The target was a bacterial HD-GYP domain-containing protein, or possibly one domain of it: METVRIQQEHAMQQVHVDNLRGNEVLGMPVVSSGNVILISEGTVLSEEYIKKLRELDIQDVYIRNNGADENRVYSIDETYSESKRNIENVLEKHIYKHNSDLQKVAVEAVRIMDSVIEKPEVVNGLTEIRNISTDMYSHCINVCSMSTILAIRLKMTETQVHDIAMGAILHDIGLKYIKVPYINVDVEDMSPKNQMEYKKHTIYGYSALQDETWLSDTAKDIILMHHEREDGNGYPFQNSRFRVSQEVKLVAVCDDFDAMISGIGRRKMKIYEAIEYIKVNAGIIYERSVASKLLKTMAVYPVGTRVLTSDGEIGVVEKQNSEAPERPVIKILKGADGHDYEKPDFKDLMKILTLFIVDTID

The starting design was an 84-residue minibinder: MWEKIGEKFKDADFGLLDFLPAFEDAGSSTRVSILERAIKHYAPDEELFEIVDRLLKYLREHPDVFDKEEAERLLEMLRKKRSQ

Structure prediction before any mutation:
Amino acid sequence: METVRIQQEHAMQQVHVDNLRGNEVLGMPVVSSGNVILISEGTVLSEEYIKKLRELDIQDVYIRNNGADENRVYSIDETYSESKRNIENVLEKHIYKHNSDLQKVAVEAVRIMDSVIEKPEVVNGLTEIRNISTDMYSHCINVCSMSTILAIRLKMTETQVHDIAMGAILHDIGLKYIKVPYINVDVEDMSPKNQMEYKKHTIYGYSALQDETWLSDTAKDIILMHHEREDGNGYPFQNSRFRVSQEVKLVAVCDDFDAMISGIGRRKMKIYEAIEYIKVNAGIIYERSVASKLLKTMAVYPVGTRVLTSDGEIGVVEKQNSEAPERPVIKILKGADGHDYEKPDFKDLMKILTLFIVDTID
Amino acid sequence: MWEKIGEKFKDADFGLLDFLPAFEDAGSSTRVSILERAIKHYAPDEELFEIVDRLLKYLREHPDVFDKEEAERLLEMLRKKRSQ
């Protein structure tokens, strides 16, 4: 039968040269008619190699399957750049004249949801924020992406995931009516008058969307109540005896995480500081299961982050350890004495348990 | 106006009352809709039901501020919720 072929196909797959993307790893050497190796097994097939393969009239190659990569990472990044532009265009027009375009935001929320659902790393990997939100629109996209990922990991239904994505992409549209300064300012440090003005954004957003028949009651609840707290000190209802759904609680923690790192109603903080804030406030501000899921999902130090170690070294995060979001593999660039390393020295924090990251460096 | 209503209920332990000034900025349908959702989302709590009942009865008697028919509808909604 074909059991042996199935095992071999699992380790490698045959790919036509025209279907190569430029990041694949060659699984079998490419040889000439004289059995001379032209491209070695393990070579990354960059565009230069793809061109060489075409010049040699080679039609198919064997590529290593790395779908079982144990350190998979999903990145919230420029994959959504076109979605951001589309959403920004729609929401800016809505402010000034035409509410019929808001349903077009649903298309972008669905595209974000579909891109997340199709990725196996969503289930078992870490998630990285590669681009810190710079405005309300990227904030809503990041919250939509994070909330969708967490909903999938919490095994929520397709309907729940859909409602979450829709509520999340729209949750902060009320901010466009807020005139008090809220960027890089903690709400609690505002005057009482300014705090109240800022907090109205949930009501303003709800007012804009309350009559839309394409938007579920759950999504409208997310828009109205994404600032309610487990201890009842949130808004606008400020009562722990209100029956706030799990979908609302999930978006609330994702929203607050992105707001903390972006400086929306918050003094901007580093990712690892926001993670610690969520740890401390699980069960107080945030529902425990959604907070726990976020903490297990989000990379504390994204790949490419410059870090300071407890030994005084400067390095860059090289790759993640999926089981330990706080303990990545670091490529050391400068020793404690300030010496620049031209040859990389890699330290795996899962193996070196006495070494810690103490800060990130912009 | 809504600020004055908040003063009348200042001793009530109900956080939405802090947001009554937003009701002046929100349209009539938004005011109704938010109060309706408050009723829908309440856990059974006799103190909260009494506060909302008092607020709605006050609003029913002030049609210049709040649509009387909507106040009566919300009061009936509240009564049904309390009996469950």

The site ran from Met196 to Arg243 of the target. Its helices presented Ile203, Tyr204 and Tyr206, with Lys200 and the acidic Asp217 and Asp221 nearby, and an adjoining loop carried Pro236 and Phe237. From the binder's second helix, Phe19 lay against target Met196, Lys199, Tyr235 and Pro236. From its third, Ile34 met Ile203, Tyr206 and Phe237, while Arg37 formed salt bridges with the aspartates. Binder His41 and Ala43 made backbone hydrogen bonds with the target loop. All the structures and binding changes described here were predicted by computation, and none was observed experimentally.

The first step combined A26I and L48K, and with both in place the binder was predicted to hold the target more tightly. In a binder loop, Ala26 had only grazed target Ile203, whereas isoleucine settled against both Ile203 and Ser207. In the fourth helix, Leu48 had rested on target Asn239 and Arg241, and lysine merely brushed Gln238. The added nonpolar contact at 26 seemed the likelier source of the gain, though neither mutation was tested alone. Both were carried forward in the incumbent, the best design so far.

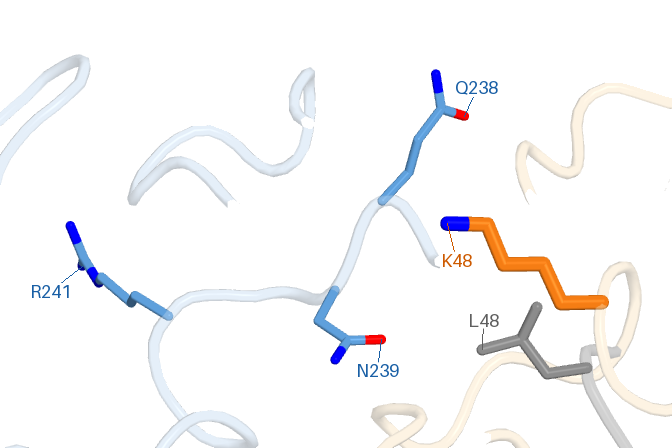
L48K beside target Gln238, Asn239 and Arg241, with the old side chain in gray, the new one in orange and target residues in blue. Throughout, dashed lines are the polar contacts of just the one model drawn; the text follows the consensus of the predictions, so the two can differ.

Against the incumbent, the F14Y variant tied on predicted affinity. Phe14, in a binder loop, had skimmed target Phe237 and Gln238, and tyrosine made fuller contact with Phe237. That closer approach apparently bought little, and phenylalanine stayed.

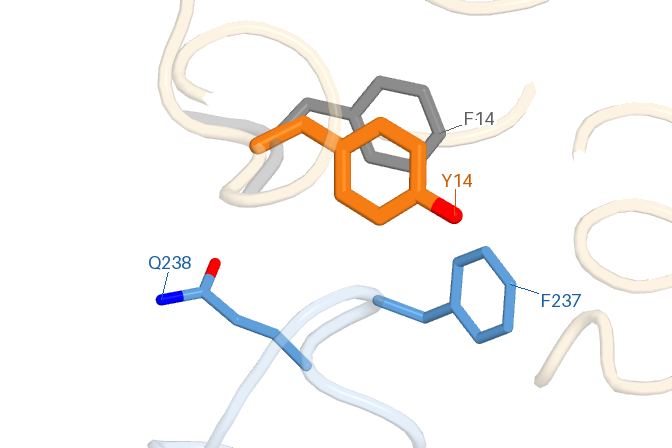
F14Y beside target Phe237 and Gln238.

The A43Q variant showed essentially unchanged binding in the model. The loop alanine had sat at the fringe of target Ser240 and Arg243, and the longer glutamine reached Phe242. This position may have mattered more for its backbone, which either residue could supply, than for its side chain. The mutation was dropped.

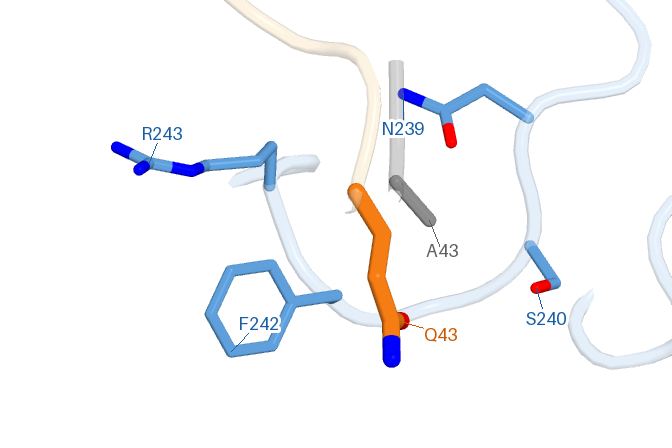
A43Q with target Asn239, Ser240, Phe242 and Arg243.

Together, I34H and R37F likely made the design a far looser binder than the incumbent, and the prediction could not place it reliably on the target. There were thus no new contacts to interpret. In the third helix, a polar histidine had replaced the isoleucine lying among target Ile203, Tyr206 and Phe237, and phenylalanine could reproduce neither arginine's salt bridges to Asp217 and Asp221 nor its hydrogen bond to Tyr206. Either change could have been costly, and both were discarded.

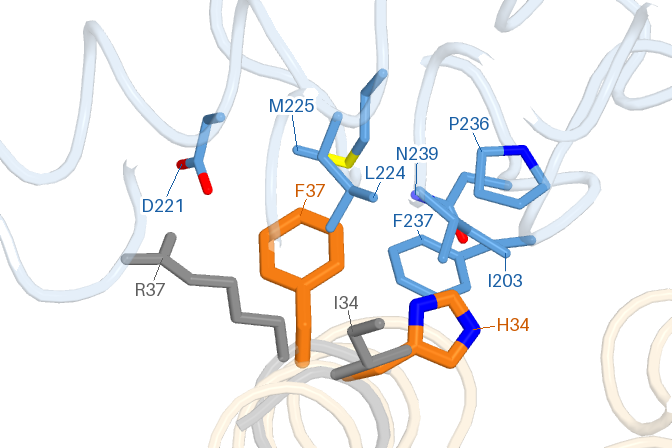
I34H and R37F laid onto the incumbent's pose, near target residues including Ile203, Asp221, Leu224 and Phe237.

The computed outcome of A22F was a loss of binding. Ala22, in the binder's second helix, had rested against target Lys200. Phenylalanine kept that contact and added Met196, so the contacts alone did not explain the loss. A large ring may have fitted awkwardly where a methyl group sufficed, and alanine was retained.

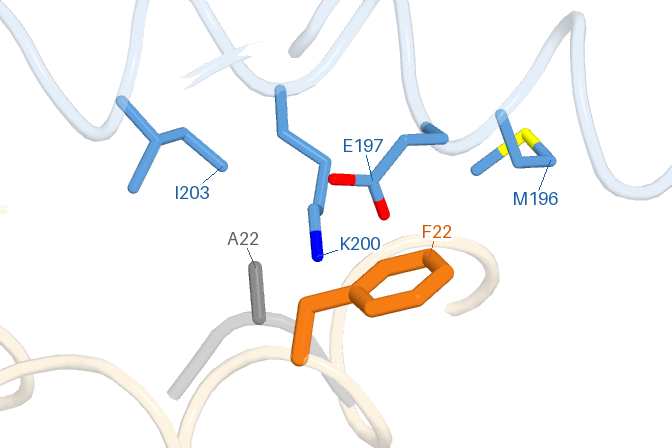
A22F among target Met196, Glu197, Lys200 and Ile203.

Predicted binding after I34W was much weaker. Tryptophan still touched target Ile203 and Phe237, but exchanged Tyr206 for Leu224. Elsewhere, binder Leu16 lost its backbone hydrogen bond to Pro236 and its contact with Phe237, and binder Asp25 came near the like-charged target Glu197. The bulky indole seemed to have shifted the binder on the site, suggesting that position 34 needed a suitable size as well as hydrophobicity. Isoleucine stayed.

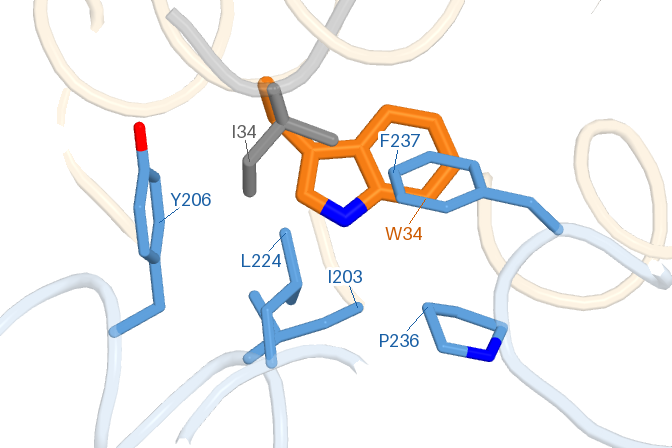
I34W among target Ile203, Tyr206, Leu224, Pro236 and Phe237.

Once I26T and S29T were introduced, the binder was predicted to hold the target more loosely. Thr26 gave up isoleucine's snug contact with target Ile203 and Ser207, keeping only a glancing touch on Ile203. In the third helix, Thr29 lost the hydrogen bond that serine had made to target Gln210. This fitted a preference for a sizeable nonpolar residue at 26, although the two effects could not be separated. Neither mutation was kept.

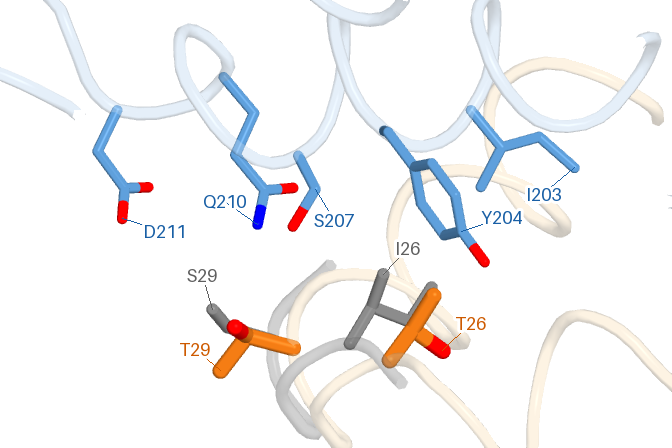
I26T and S29T with target Ile203, Tyr204, Ser207, Gln210 and Asp211.

Set against the incumbent, the T30A variant won on predicted affinity. Thr30, in the third helix, had touched target Tyr206 and Ser207 and hydrogen-bonded to Gln210. Alanine surrendered that bond and lay directly against Ser207 and Gln210. Farther along, binder His41 gained contact with target Phe237, and binder Tyr42 formed a hydrogen bond to that residue's backbone. The smaller side chain perhaps let the helix seat better, outweighing the lost bond. Ala30 joined the incumbent.

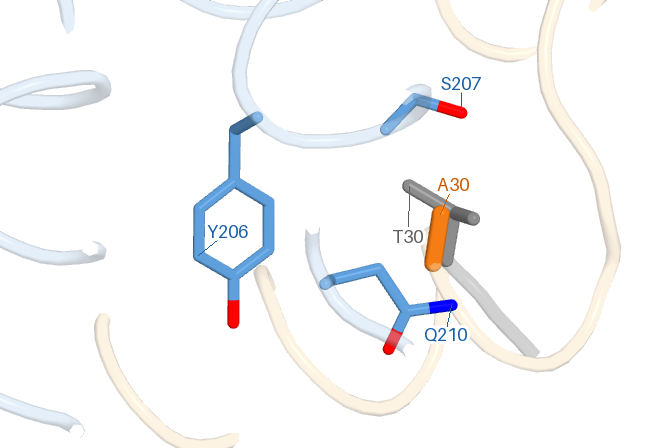
T30A facing target Tyr206, Ser207 and Gln210.

The variant carrying G15N and S33Y showed greatly reduced binding in the model. In the second helix, Gly15 had made a backbone hydrogen bond to target Gln238; asparagine instead leaned on Gln238 and bonded to the backbone of Gly234. In the third helix, Tyr33 stayed against target Tyr206 but replaced serine's hydrogen bond to it with one to Asp221, while binder Arg37 lost its hold on Tyr206. Crowding by the new ring or the loss of glycine's backbone freedom could have been responsible. The pair was rejected.

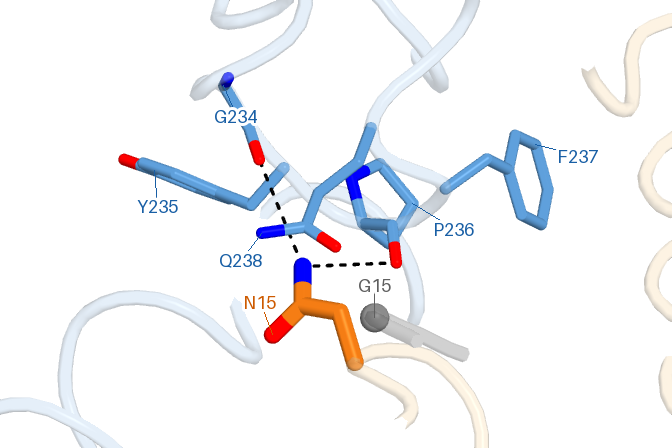
G15N beside the target loop from Gly234 to Gln238.

Y42N likely left the binder neither tighter nor looser than the incumbent, according to the prediction. The loop tyrosine had lain on target Phe237 and bonded to its backbone, whereas the shorter asparagine scarcely reached Phe237 or Asn239. Binder His41 lost side-chain packing with Phe237 and Arg243 but gained a hydrogen bond to Asp221, which may have compensated. The incumbent stood.

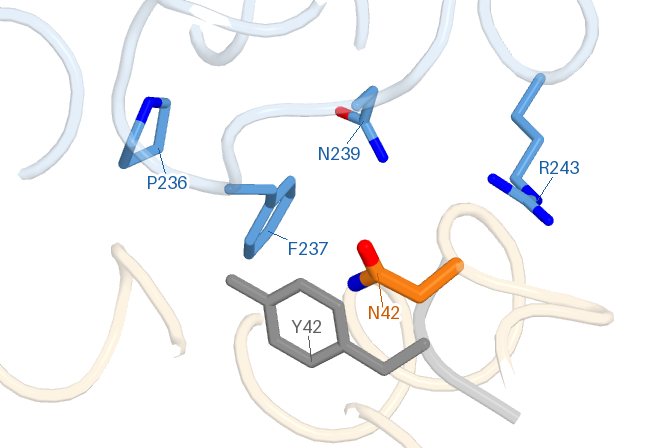
Y42N with target Pro236, Phe237, Asn239 and Arg243.

The modelled outcome of F19Y with A22D, both in the second helix, was a large loss of binding. Tyr19 kept most of phenylalanine's target neighbours, trading Tyr235 for Lys200. Asp22 made a salt bridge to Lys200 but lost the contact alanine now had with Ile203, and binder Asp25 let go of target Tyr204. Stripping water from a hydroxyl and a carboxylate near this nonpolar patch may have cost more than the salt bridge returned, though the blame could not be apportioned. Both were set aside.

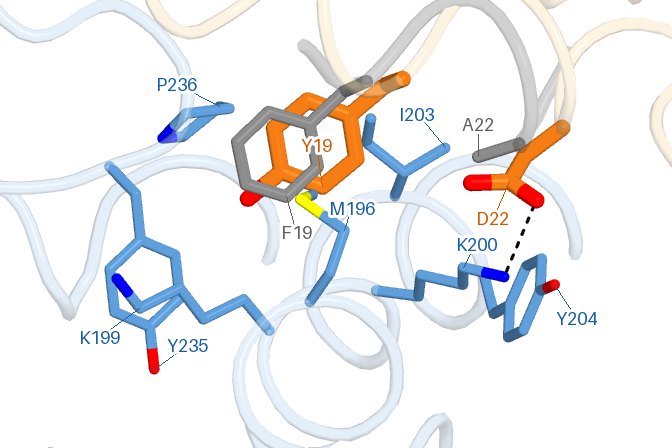
F19Y and A22D among target residues including Met196, Lys200, Ile203, Tyr204 and Tyr235.

Binding after A12E and Y42N together was predicted to be stronger. This time Asn42 replaced tyrosine's interactions with target Phe237 by a hydrogen bond to Asn239 and contact with Phe242. Binder Phe14 settled on Phe237, Gly15 switched its backbone hydrogen bond from Gln238 to Phe237, and His41 bonded to Asp221 while leaving Met225 and Phe237. Since Y42N alone had tied against the same incumbent, Glu12 evidently contributed, by itself or in concert with Asn42. The contacts did not show how, as neither alanine nor glutamate at this loop position touched the target consistently. Both mutations were kept.

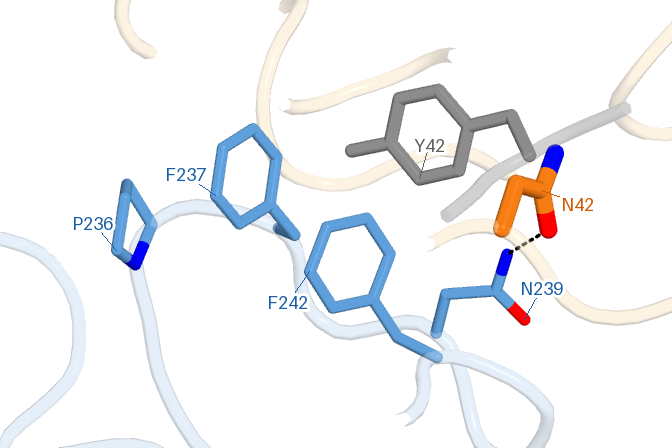
Y42N, made alongside A12E, with target Pro236, Phe237, Asn239 and Phe242.

With P44K and D64E in place, the binder was predicted to hold the target about as before. Both lay in binder loops. Pro44 had made a backbone hydrogen bond to target Arg241, whereas lysine lay against Arg243, and position 64 had no lasting target contact in either form. Elsewhere, binder Gly15 regained its bond to Gln238, while Ile34 lost Phe237 and His41 lost its backbone pairing with Arg243. Gains and losses appeared to cancel, and neither mutation was retained.

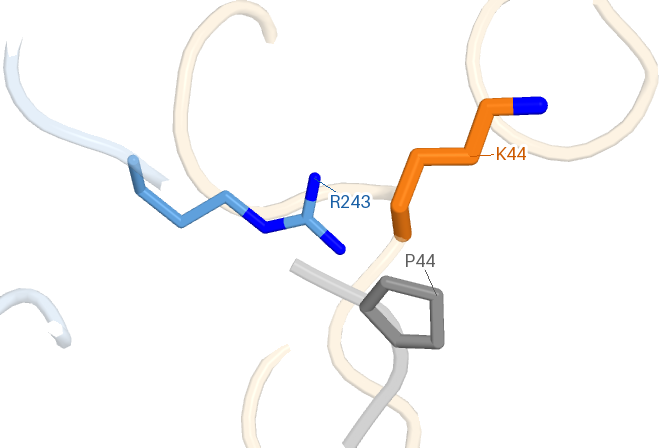
P44K beside target Arg243.

The best design overall therefore carried A12E, I26 from A26I, T30A, Y42N and L48K. It had a confidently modelled interface and was predicted to bind far better than the starting design. Its sequence was: MWEKIGEKFKDEDFGLLDFLPAFEDIGSSARVSILERAIKHNAPDEEKFEIVDRLLKYLREHPDVFDKEEAERLLEMLRKKRSQ

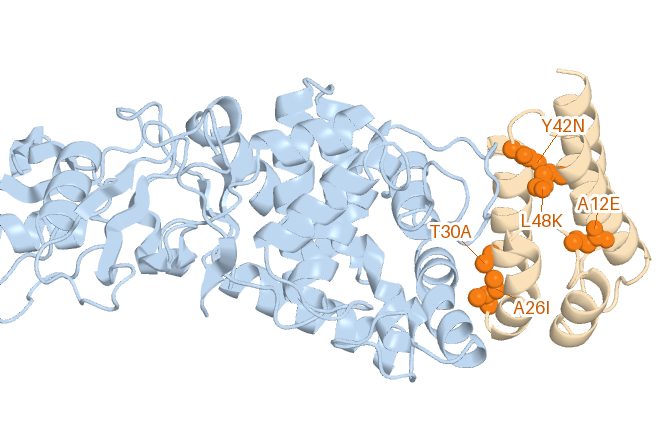
The final complex, with the target in pale blue, the binder in pale orange and the side chains that differ from the start as orange spheres.

Taken together, the predictions favored a binder that covered target Ile203, Tyr206, Pro236 and Phe237 with closely fitting nonpolar side chains: Leu16, Phe19, and isoleucines at 26 and 34. They favored small residues between these, with alanine preferred at 22 and 30. Around that core, the best design had Asp25 bonded to target Tyr204, Ser29 to Gln210, Ser33 to Tyr206, and the positive Arg37 to Asp217 and Asp221. It held the target loop through the backbone of binder residues 15, 16, 41, 43 and 44, with Asn42 favored only in company with Glu12. Binder positions 14, 43, 44 and 64 tolerated the substitutions tried. The predictions argued against bulky aromatics at 22 and 34 and, less certainly because the mutations came in pairs, against added polarity at 19, 22, 26 and 34, larger residues at 15, 29 and 33, and removal of the charge at 37.